Side-chain replacements in a minibinder for a VRR-NUC protein

The target is a VRR-NUC domain-containing protein from Bacillota.

Target sequence: MSESNLQTKCLKYLKSQHIYAVNIYGSGRTGKGTPDVLSCINGKFVAFEFKVGNNQMQPDQVIHKKRIEDSGGKHYTPRSIEEFKQIINQLKG

Starting binder sequence: MSKEDELILDAIELMMRLKRRNPHLTNGELMLRAMNPESPEYREMAEVVGGKAPLSPEEFAKIVAIAMYMVALGPSAEEAFREYRRRFQ

A model of the two together, with the target as the first chain:
Amino acid sequence: MSESNLQTKCLKYLKSQHIYAVNIYGSGRTGKGTPDVLSCINGKFVAFEFKVGNNQMQPDQVIHKKRIEDSGGKHYTPRSIEEFKQIINQLKG
Amino acid sequence: MSKEDELILDAIELMMRLKRRNPHLTNGELMLRAMNPESPEYREMAEVVGGKAPLSPEEFAKIVAIAMYMVALGPSAEEAFREYRRRFQ
């Protein structure tokens, strides 16, 4: 499964759950370390970076995760639709 | 500076003012208000950003989300805009 396929499935799931999310445009304007999706879930600013296989967060992404979390937000790197659904359920609960 | 960069800078500056005016709102709550057509925060954002160029609802939402993301990364509008330029240029 590609990252774009995973992203598409996760965005459809968010829509089914009535969670507003913005897909950050990637072509030419995506900065390094920028999350794929930004959302608000249960009042929290939540960023998602989708990864497949053994792809790892780059150093800039680790720094961004820390900064987002220090400001009261959340940052996740889901690798499957099942992991994503678990994260959403935890954030809603 | 491009027209889009000007829009993003203006959005970042407004978002920081909105955050200072609403210290009890989370960044997520503030982002949603700025995107909600029924809110005063939306109207302020639309005037700042939408009055300079016609934007689709999707383009508007991306600008607001990028601005909030940059605000979450930096302590000032100047720092957030500098990070935007580095990341999105």

All structures and effects on binding described here are computed predictions, untested by experiment.

What happens with the replacement A72N, in helix 4 of the binder? The modelled interface deteriorates. A72 only grazes target R67 and S71, and with asparagine the binder has no reliable placement. A polar amide may be a poor match for a spot close to target F45.

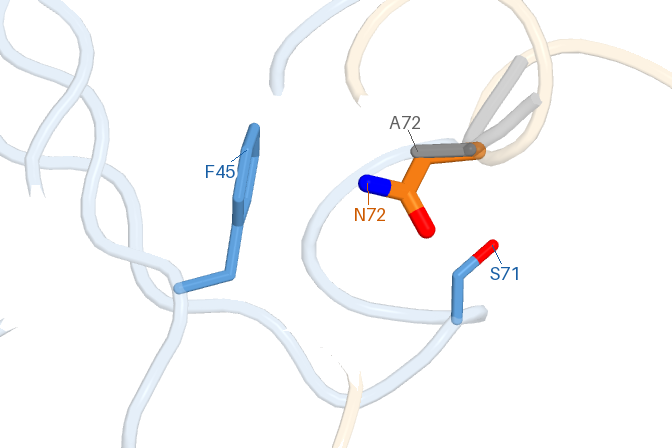
A72N near target F45 and S71, with the old side chain gray, the new one orange and target residues blue. In every panel, a dashed line is a polar contact in that particular model; the description keeps to bonds found in a majority of the models.

How does G28W, in helix 2, fare? The calculation disfavors it. G28 lightly touches target C40, G43, K44 and F45, while the mutant's binding position is uncertain. Glycine lets a helix approach a surface closely, and there is probably no room for an indole ring.

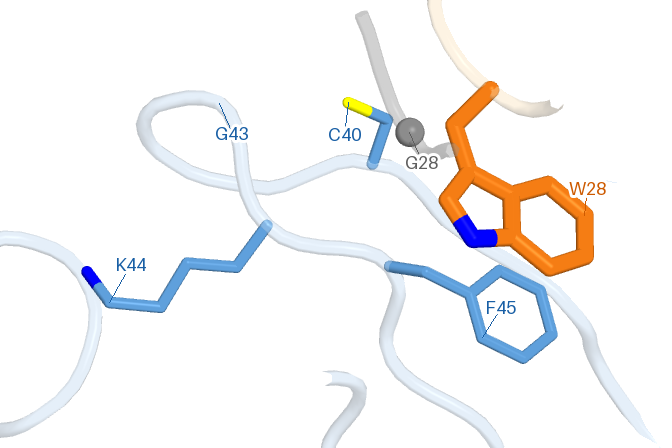
G28W beside target C40, G43, K44 and F45.

What does A65L do in helix 4? It makes the modelled interface worse. A65 rests against target V22 and L38, and the mutant cannot be docked with confidence. Leucine suits such nonpolar neighbors chemically, so the difficulty may be its size in this arrangement of the helices.

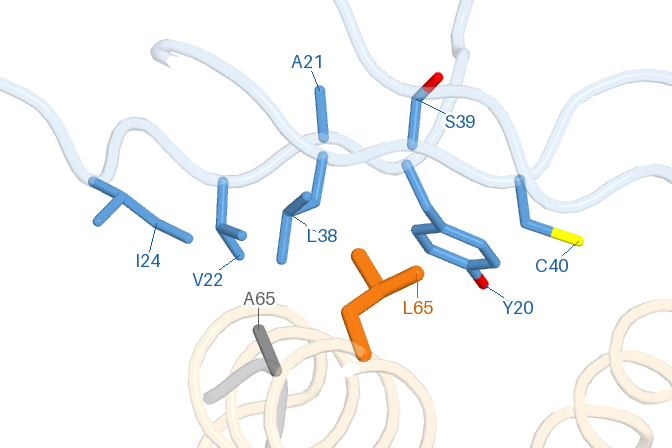
A65L among target V22, I24, L38 and S39.

What follows from Y69I, in the same helix? This mutant is disfavored. Y69 lies against target T34, P35, L38 and I68 and forms hydrogen bonds with target H64 and the G33 backbone. No dependable complex emerges with isoleucine, which lacks both the reach of the ring and its hydroxyl.

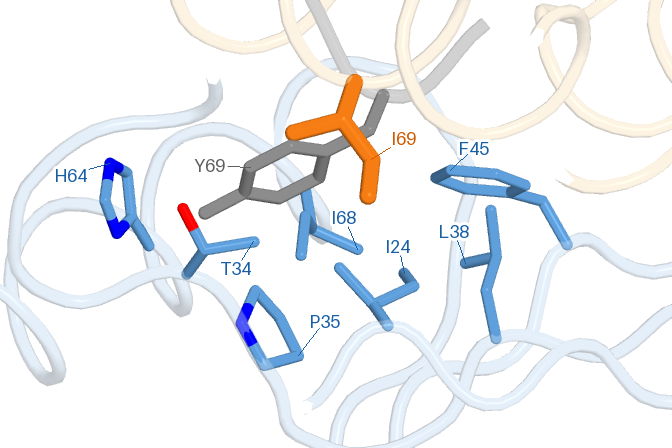
Y69I with target T34, P35, L38, H64 and I68.

How does the model respond to M31N, in helix 2? The predicted interface deteriorates. M31 sits on target S39 and F45, whereas the mutant's contacts are unresolved. A shorter, polar side chain presumably covers the target's phenyl ring less well.

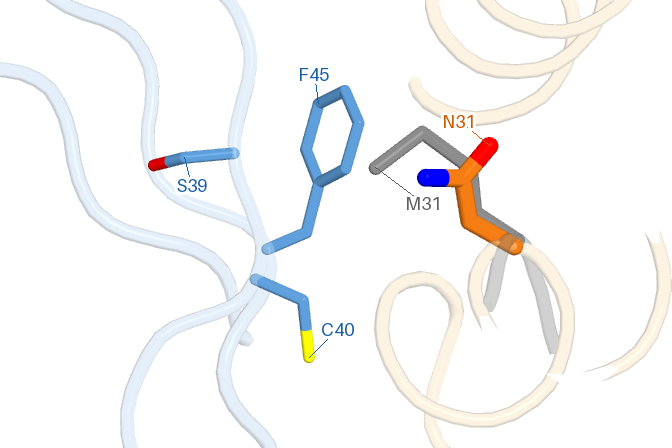
M31N laid onto the earlier design's pose, beside target S39, C40 and F45.

What is the effect of E4D/G28R/L32I, spanning helices 1 and 2? The combination is disfavored. E4 forms a salt bridge with target R29, L32 contacts target Y20 and C40, and G28 lies close to the surface. A shortened acid, a bulky arginine or a differently branched side chain could each be responsible, and there is no trustworthy pose to distinguish them.

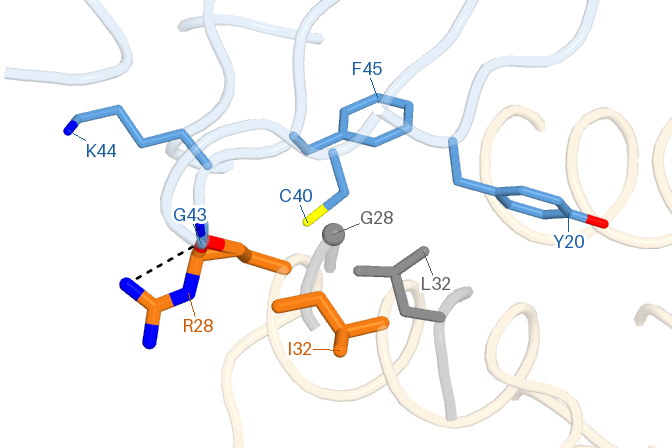
G28R and L32I near target Y20, C40, G43 and F45.

Where does G28L leave the design? The modelled interface deteriorates, and the binder's placement becomes uncertain. Leucine is smaller than tryptophan and carries no charge, which suggests that even moderate bulk is unwelcome beside target C40, G43, K44 and F45.

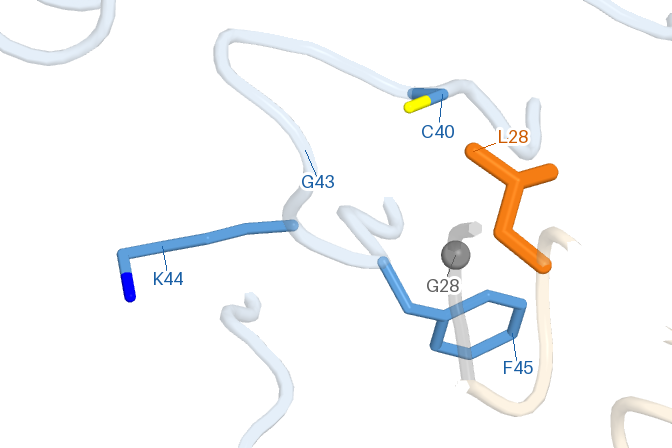
G28L facing target C40, G43, K44 and F45.

What comes of L32F/A65I/L73K, in helices 2 and 4? The calculation prefers the running best and finds no convincing fit for the mutant. Larger side chains replace L32, on target Y20 and C40, and A65, on target V22 and L38. L73 touches target H64 and R67, where lysine might meet repulsion, but no single cause is isolated.

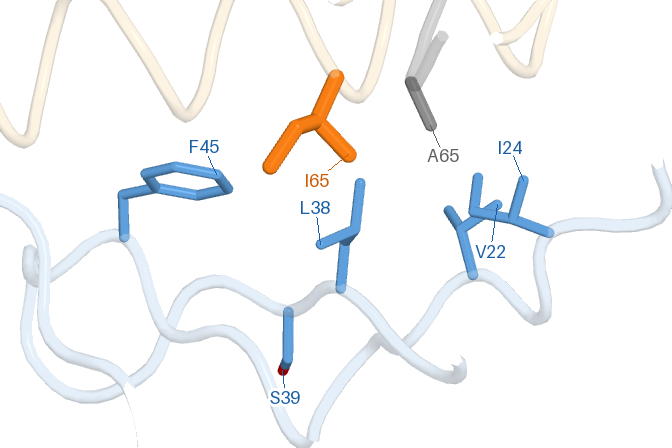
A65I with target V22, I24, L38 and F45.

How does G28V/M68L/Y69T compare? It is disfavored, with no well-defined complex. Valine adds bulk at the closely approaching G28, leucine alters a side chain resting on target F45, and threonine is probably too short to reproduce the hydrogen bonds of Y69. Any of these could contribute.

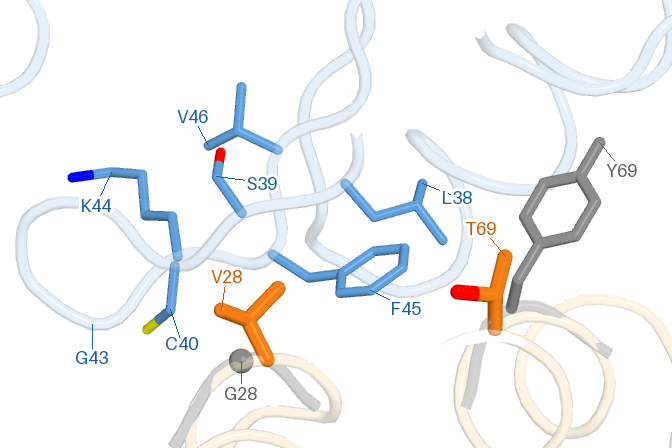
Y69T and G28V laid onto the earlier design's pose, with target L38, C40, G43 and F45.

What about M31R/A61S/L73Y? The modelled interface worsens. In the running best, M31 meets target S39 and F45, A61 in helix 4 brushes target Y20 and V22, and L73 meets target H64 and R67. The new contacts cannot be assigned, though burying a charge at binder position 31 is one plausible cost.

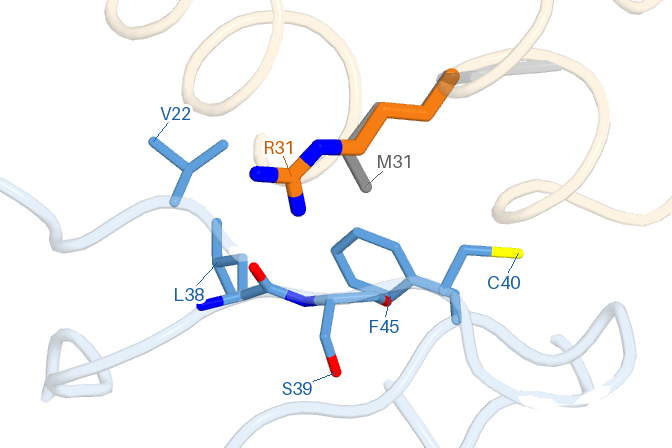
M31R laid onto the earlier design's pose, near target L38, S39 and F45.

What does M31F do? The modelled interface improves, and this mutant becomes the running best. Phenylalanine keeps methionine's contacts with target S39 and F45 and adds Y20 and L38, suggesting that a broad ring suits this largely nonpolar patch. Elsewhere, binder S2 gains a hydrogen bond and D5 a salt bridge to target R29, while binder I66 meets target I24.

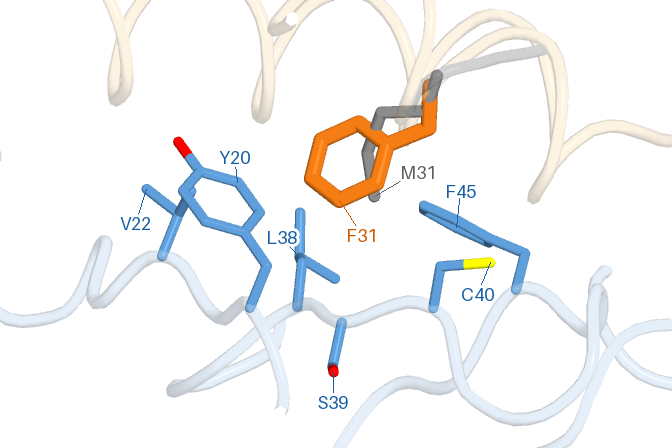
M31F among target Y20, L38, S39 and F45.

With M31F carried forward, how does Y69L fare? It is strongly disfavored. Y69 retains its hydrogen bonds to target G33 and H64 in the running best and also lies against target F45. Leucine, like isoleucine, leaves the binder without a credible pose, so hydrophobicity alone seems insufficient here.

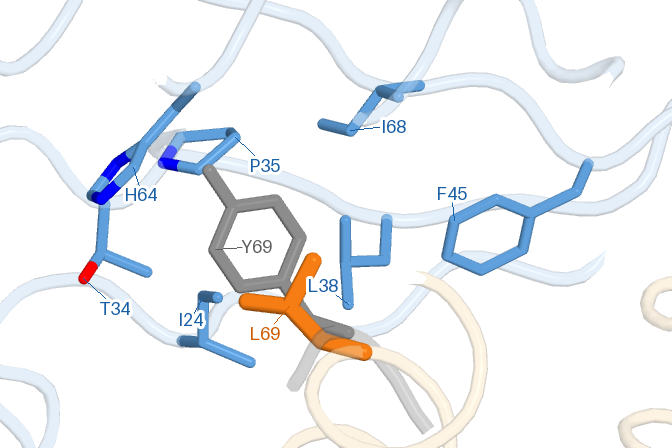
Y69L with target T34, P35, F45 and H64.

What results from I8S/A65S/I66V, in helices 1 and 4? The modelled interface deteriorates sharply. I8 hardly reaches target R29, but A65 contacts target V22 and I66 contacts target I24. Adding a hydroxyl and trimming a side chain may erode that nonpolar packing, although the mutant's structure is too uncertain to tell.

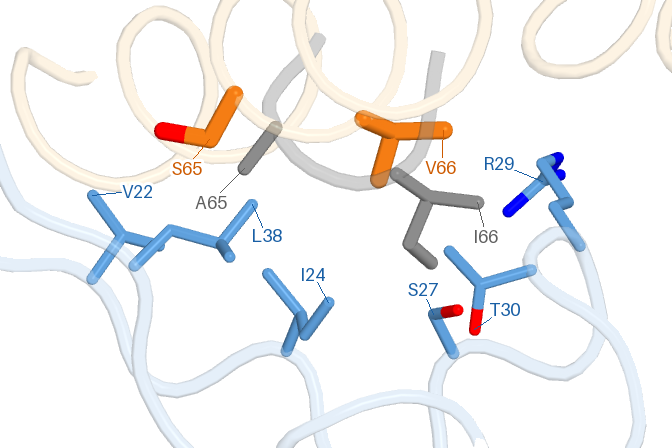
A65S and I66V near target V22, I24 and L38.

How is D5L/A65L/I66V, in the same helices, received? The calculation disfavors it by a wide margin and settles on no reliable complex. Leucine cannot keep the salt bridge from D5 to target R29, and the other replacements reshape the surface facing target V22 and I24. Their individual effects remain unknown.

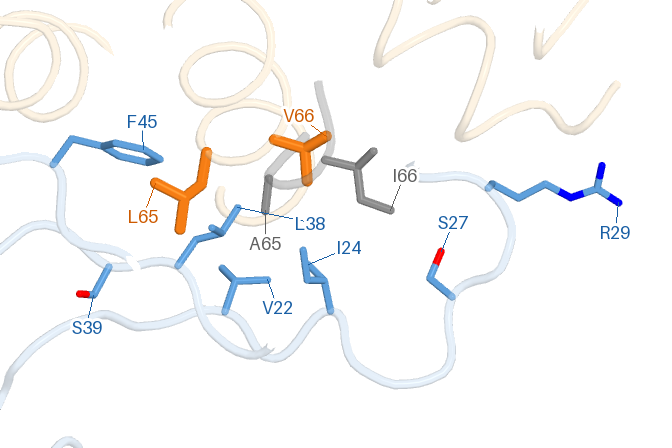
A65L and I66V beside target V22, I24, R29 and L38.

What changes with A72I? The calculation favors it, and it joins M31F in the running best. A72 had come to rest on target F45, with a hydrogen bond from its backbone to target S71. Isoleucine loses that bond but contacts both target F45 and I68, which, given the asparagine result, suggests a preference for nonpolar bulk. The backbone of binder F88 also gains a hydrogen bond to target R29, while binder N27 and L73 lose touch with target F45 and I68, respectively.

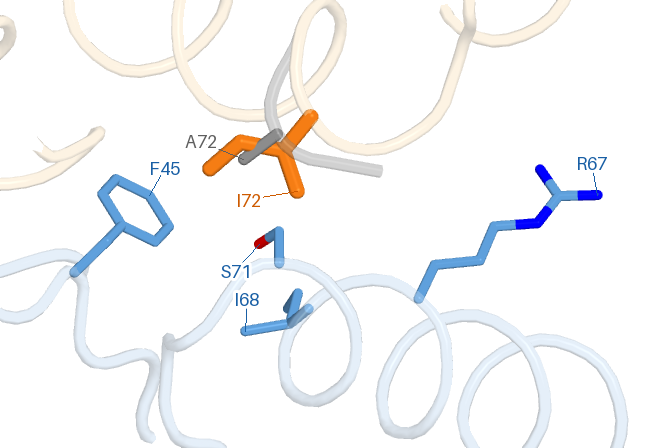
A72I among target F45, R67, I68 and S71.

What does T26K, in the loop before helix 2, do? The modelled interface becomes much worse. Threonine's hydrogen bond to the backbone of target G43 gives way to simple contact. Binder R87 also loses a salt bridge with target D60 and comes near the like charge of target R67, so both local and distant changes may contribute.

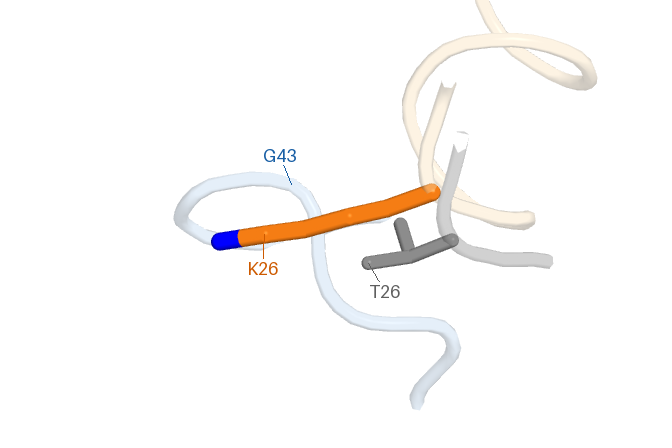
T26K next to target G43.

How does M70F, in helix 4, turn out? It is heavily disfavored. M70 has no consistent target partner, and phenylalanine merely skims target T30. Binder E83 loses a hydrogen bond to target H64, binder R87 loses its packing there, and the bond from binder F88 to target R29 disappears. These losses may outweigh new packing by binder E4, I66 and Y69, but the contacts do not clearly explain so large a decline.

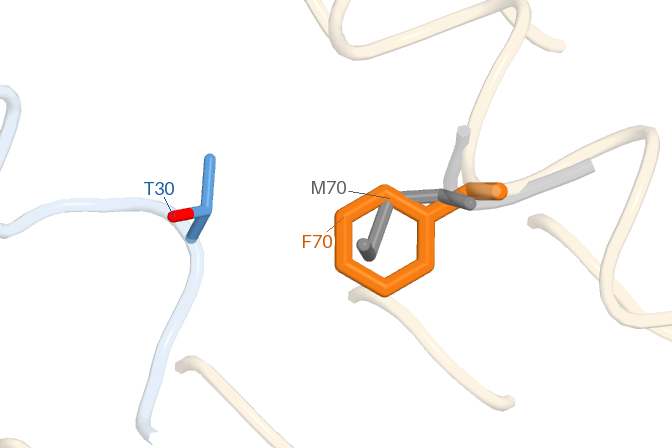
M70F next to target T30.

What is the outcome of L32A/A65L/P75D? The modelled interface improves greatly, and all three replacements enter the running best. Position 32 gives up target Y20 and C40 and only brushes G43. Where A65 touched target V22, L65 also reaches A21, L38, S39 and F45. In the loop after helix 4, D75 forms a salt bridge with target R67, whereas proline had no lasting contact.

The binder also shifts. Its N27 and G28 engage target S71, T26 loses its bond to target G43, and F31 exchanges target Y20 and S39 for C40. Since A65L was disfavored alone in the starting design, its value probably depends on context. The smaller A32 may permit a shift that makes room for it, but no mutant tests this separately.

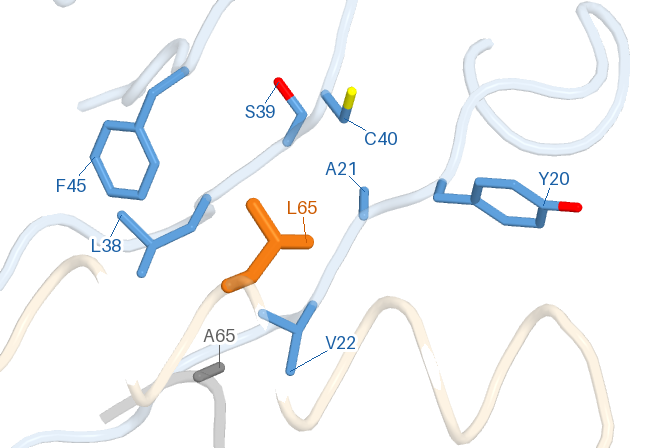
A65L with target A21, V22, L38, S39 and F45.

What does T26K do in this background? The modelled interface is essentially unchanged, and the running best stays as it is. T26 now only grazes target S71, and lysine rests against that residue, while binder F31 loses contact with target G43. The replacement probably costs less than before because threonine's hydrogen bond is already gone.

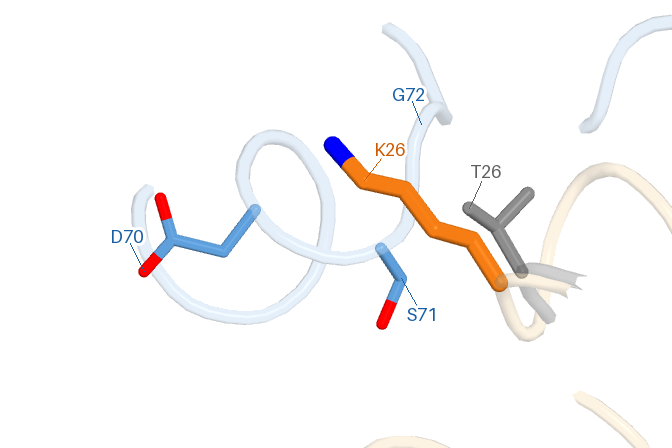
T26K near target D70, S71 and G72.

The best design overall is M31F/L32A/A65L/A72I/P75D, which is strongly favored over the start and has a confidently predicted interface.

Its sequence is: MSKEDELILDAIELMMRLKRRNPHLTNGELFARAMNPESPEYREMAEVVGGKAPLSPEEFAKIVLIAMYMVILGDSAEEAFREYRRRFQ

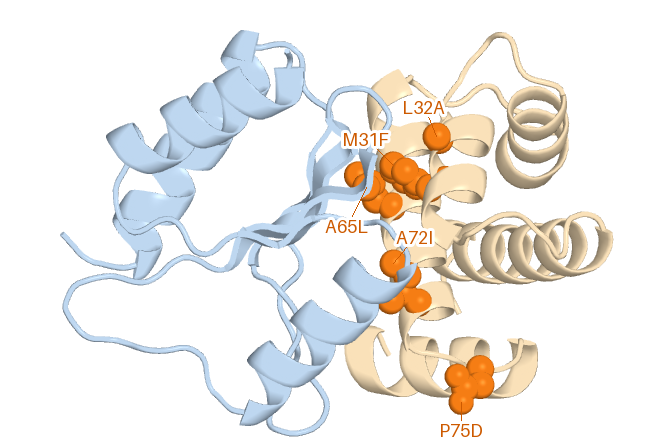
The final complex, with the target pale blue, the binder pale orange and side chains that differ from the start as orange spheres.

The predictions favor a binder that covers the target's nonpolar surface around V22, L38, C40, F45 and I68. That calls for an aromatic ring at binder position 31, nonpolar bulk at 72, and M68 alongside them on target F45. Tyrosine is preferred at 69, where it combines broad packing with a hydrogen bond to target H64. Leucine at 65 is favored only in the company of A32 and D75, with the binder shifted. Around this core, the favored design pairs an acid at 75 with target R67 and makes hydrogen bonds from N27 and the G28 backbone to target S71, and from R87 to target G31 and T34.

The calculations argue against bulk at binder position 28, polar side chains at 31 or 72, aliphatic replacements for Y69 and phenylalanine at 70. At positions 26 and 65, the favored side chain appears to depend on how the binder sits, so a replacement there is worth judging afresh whenever the modelled pose moves.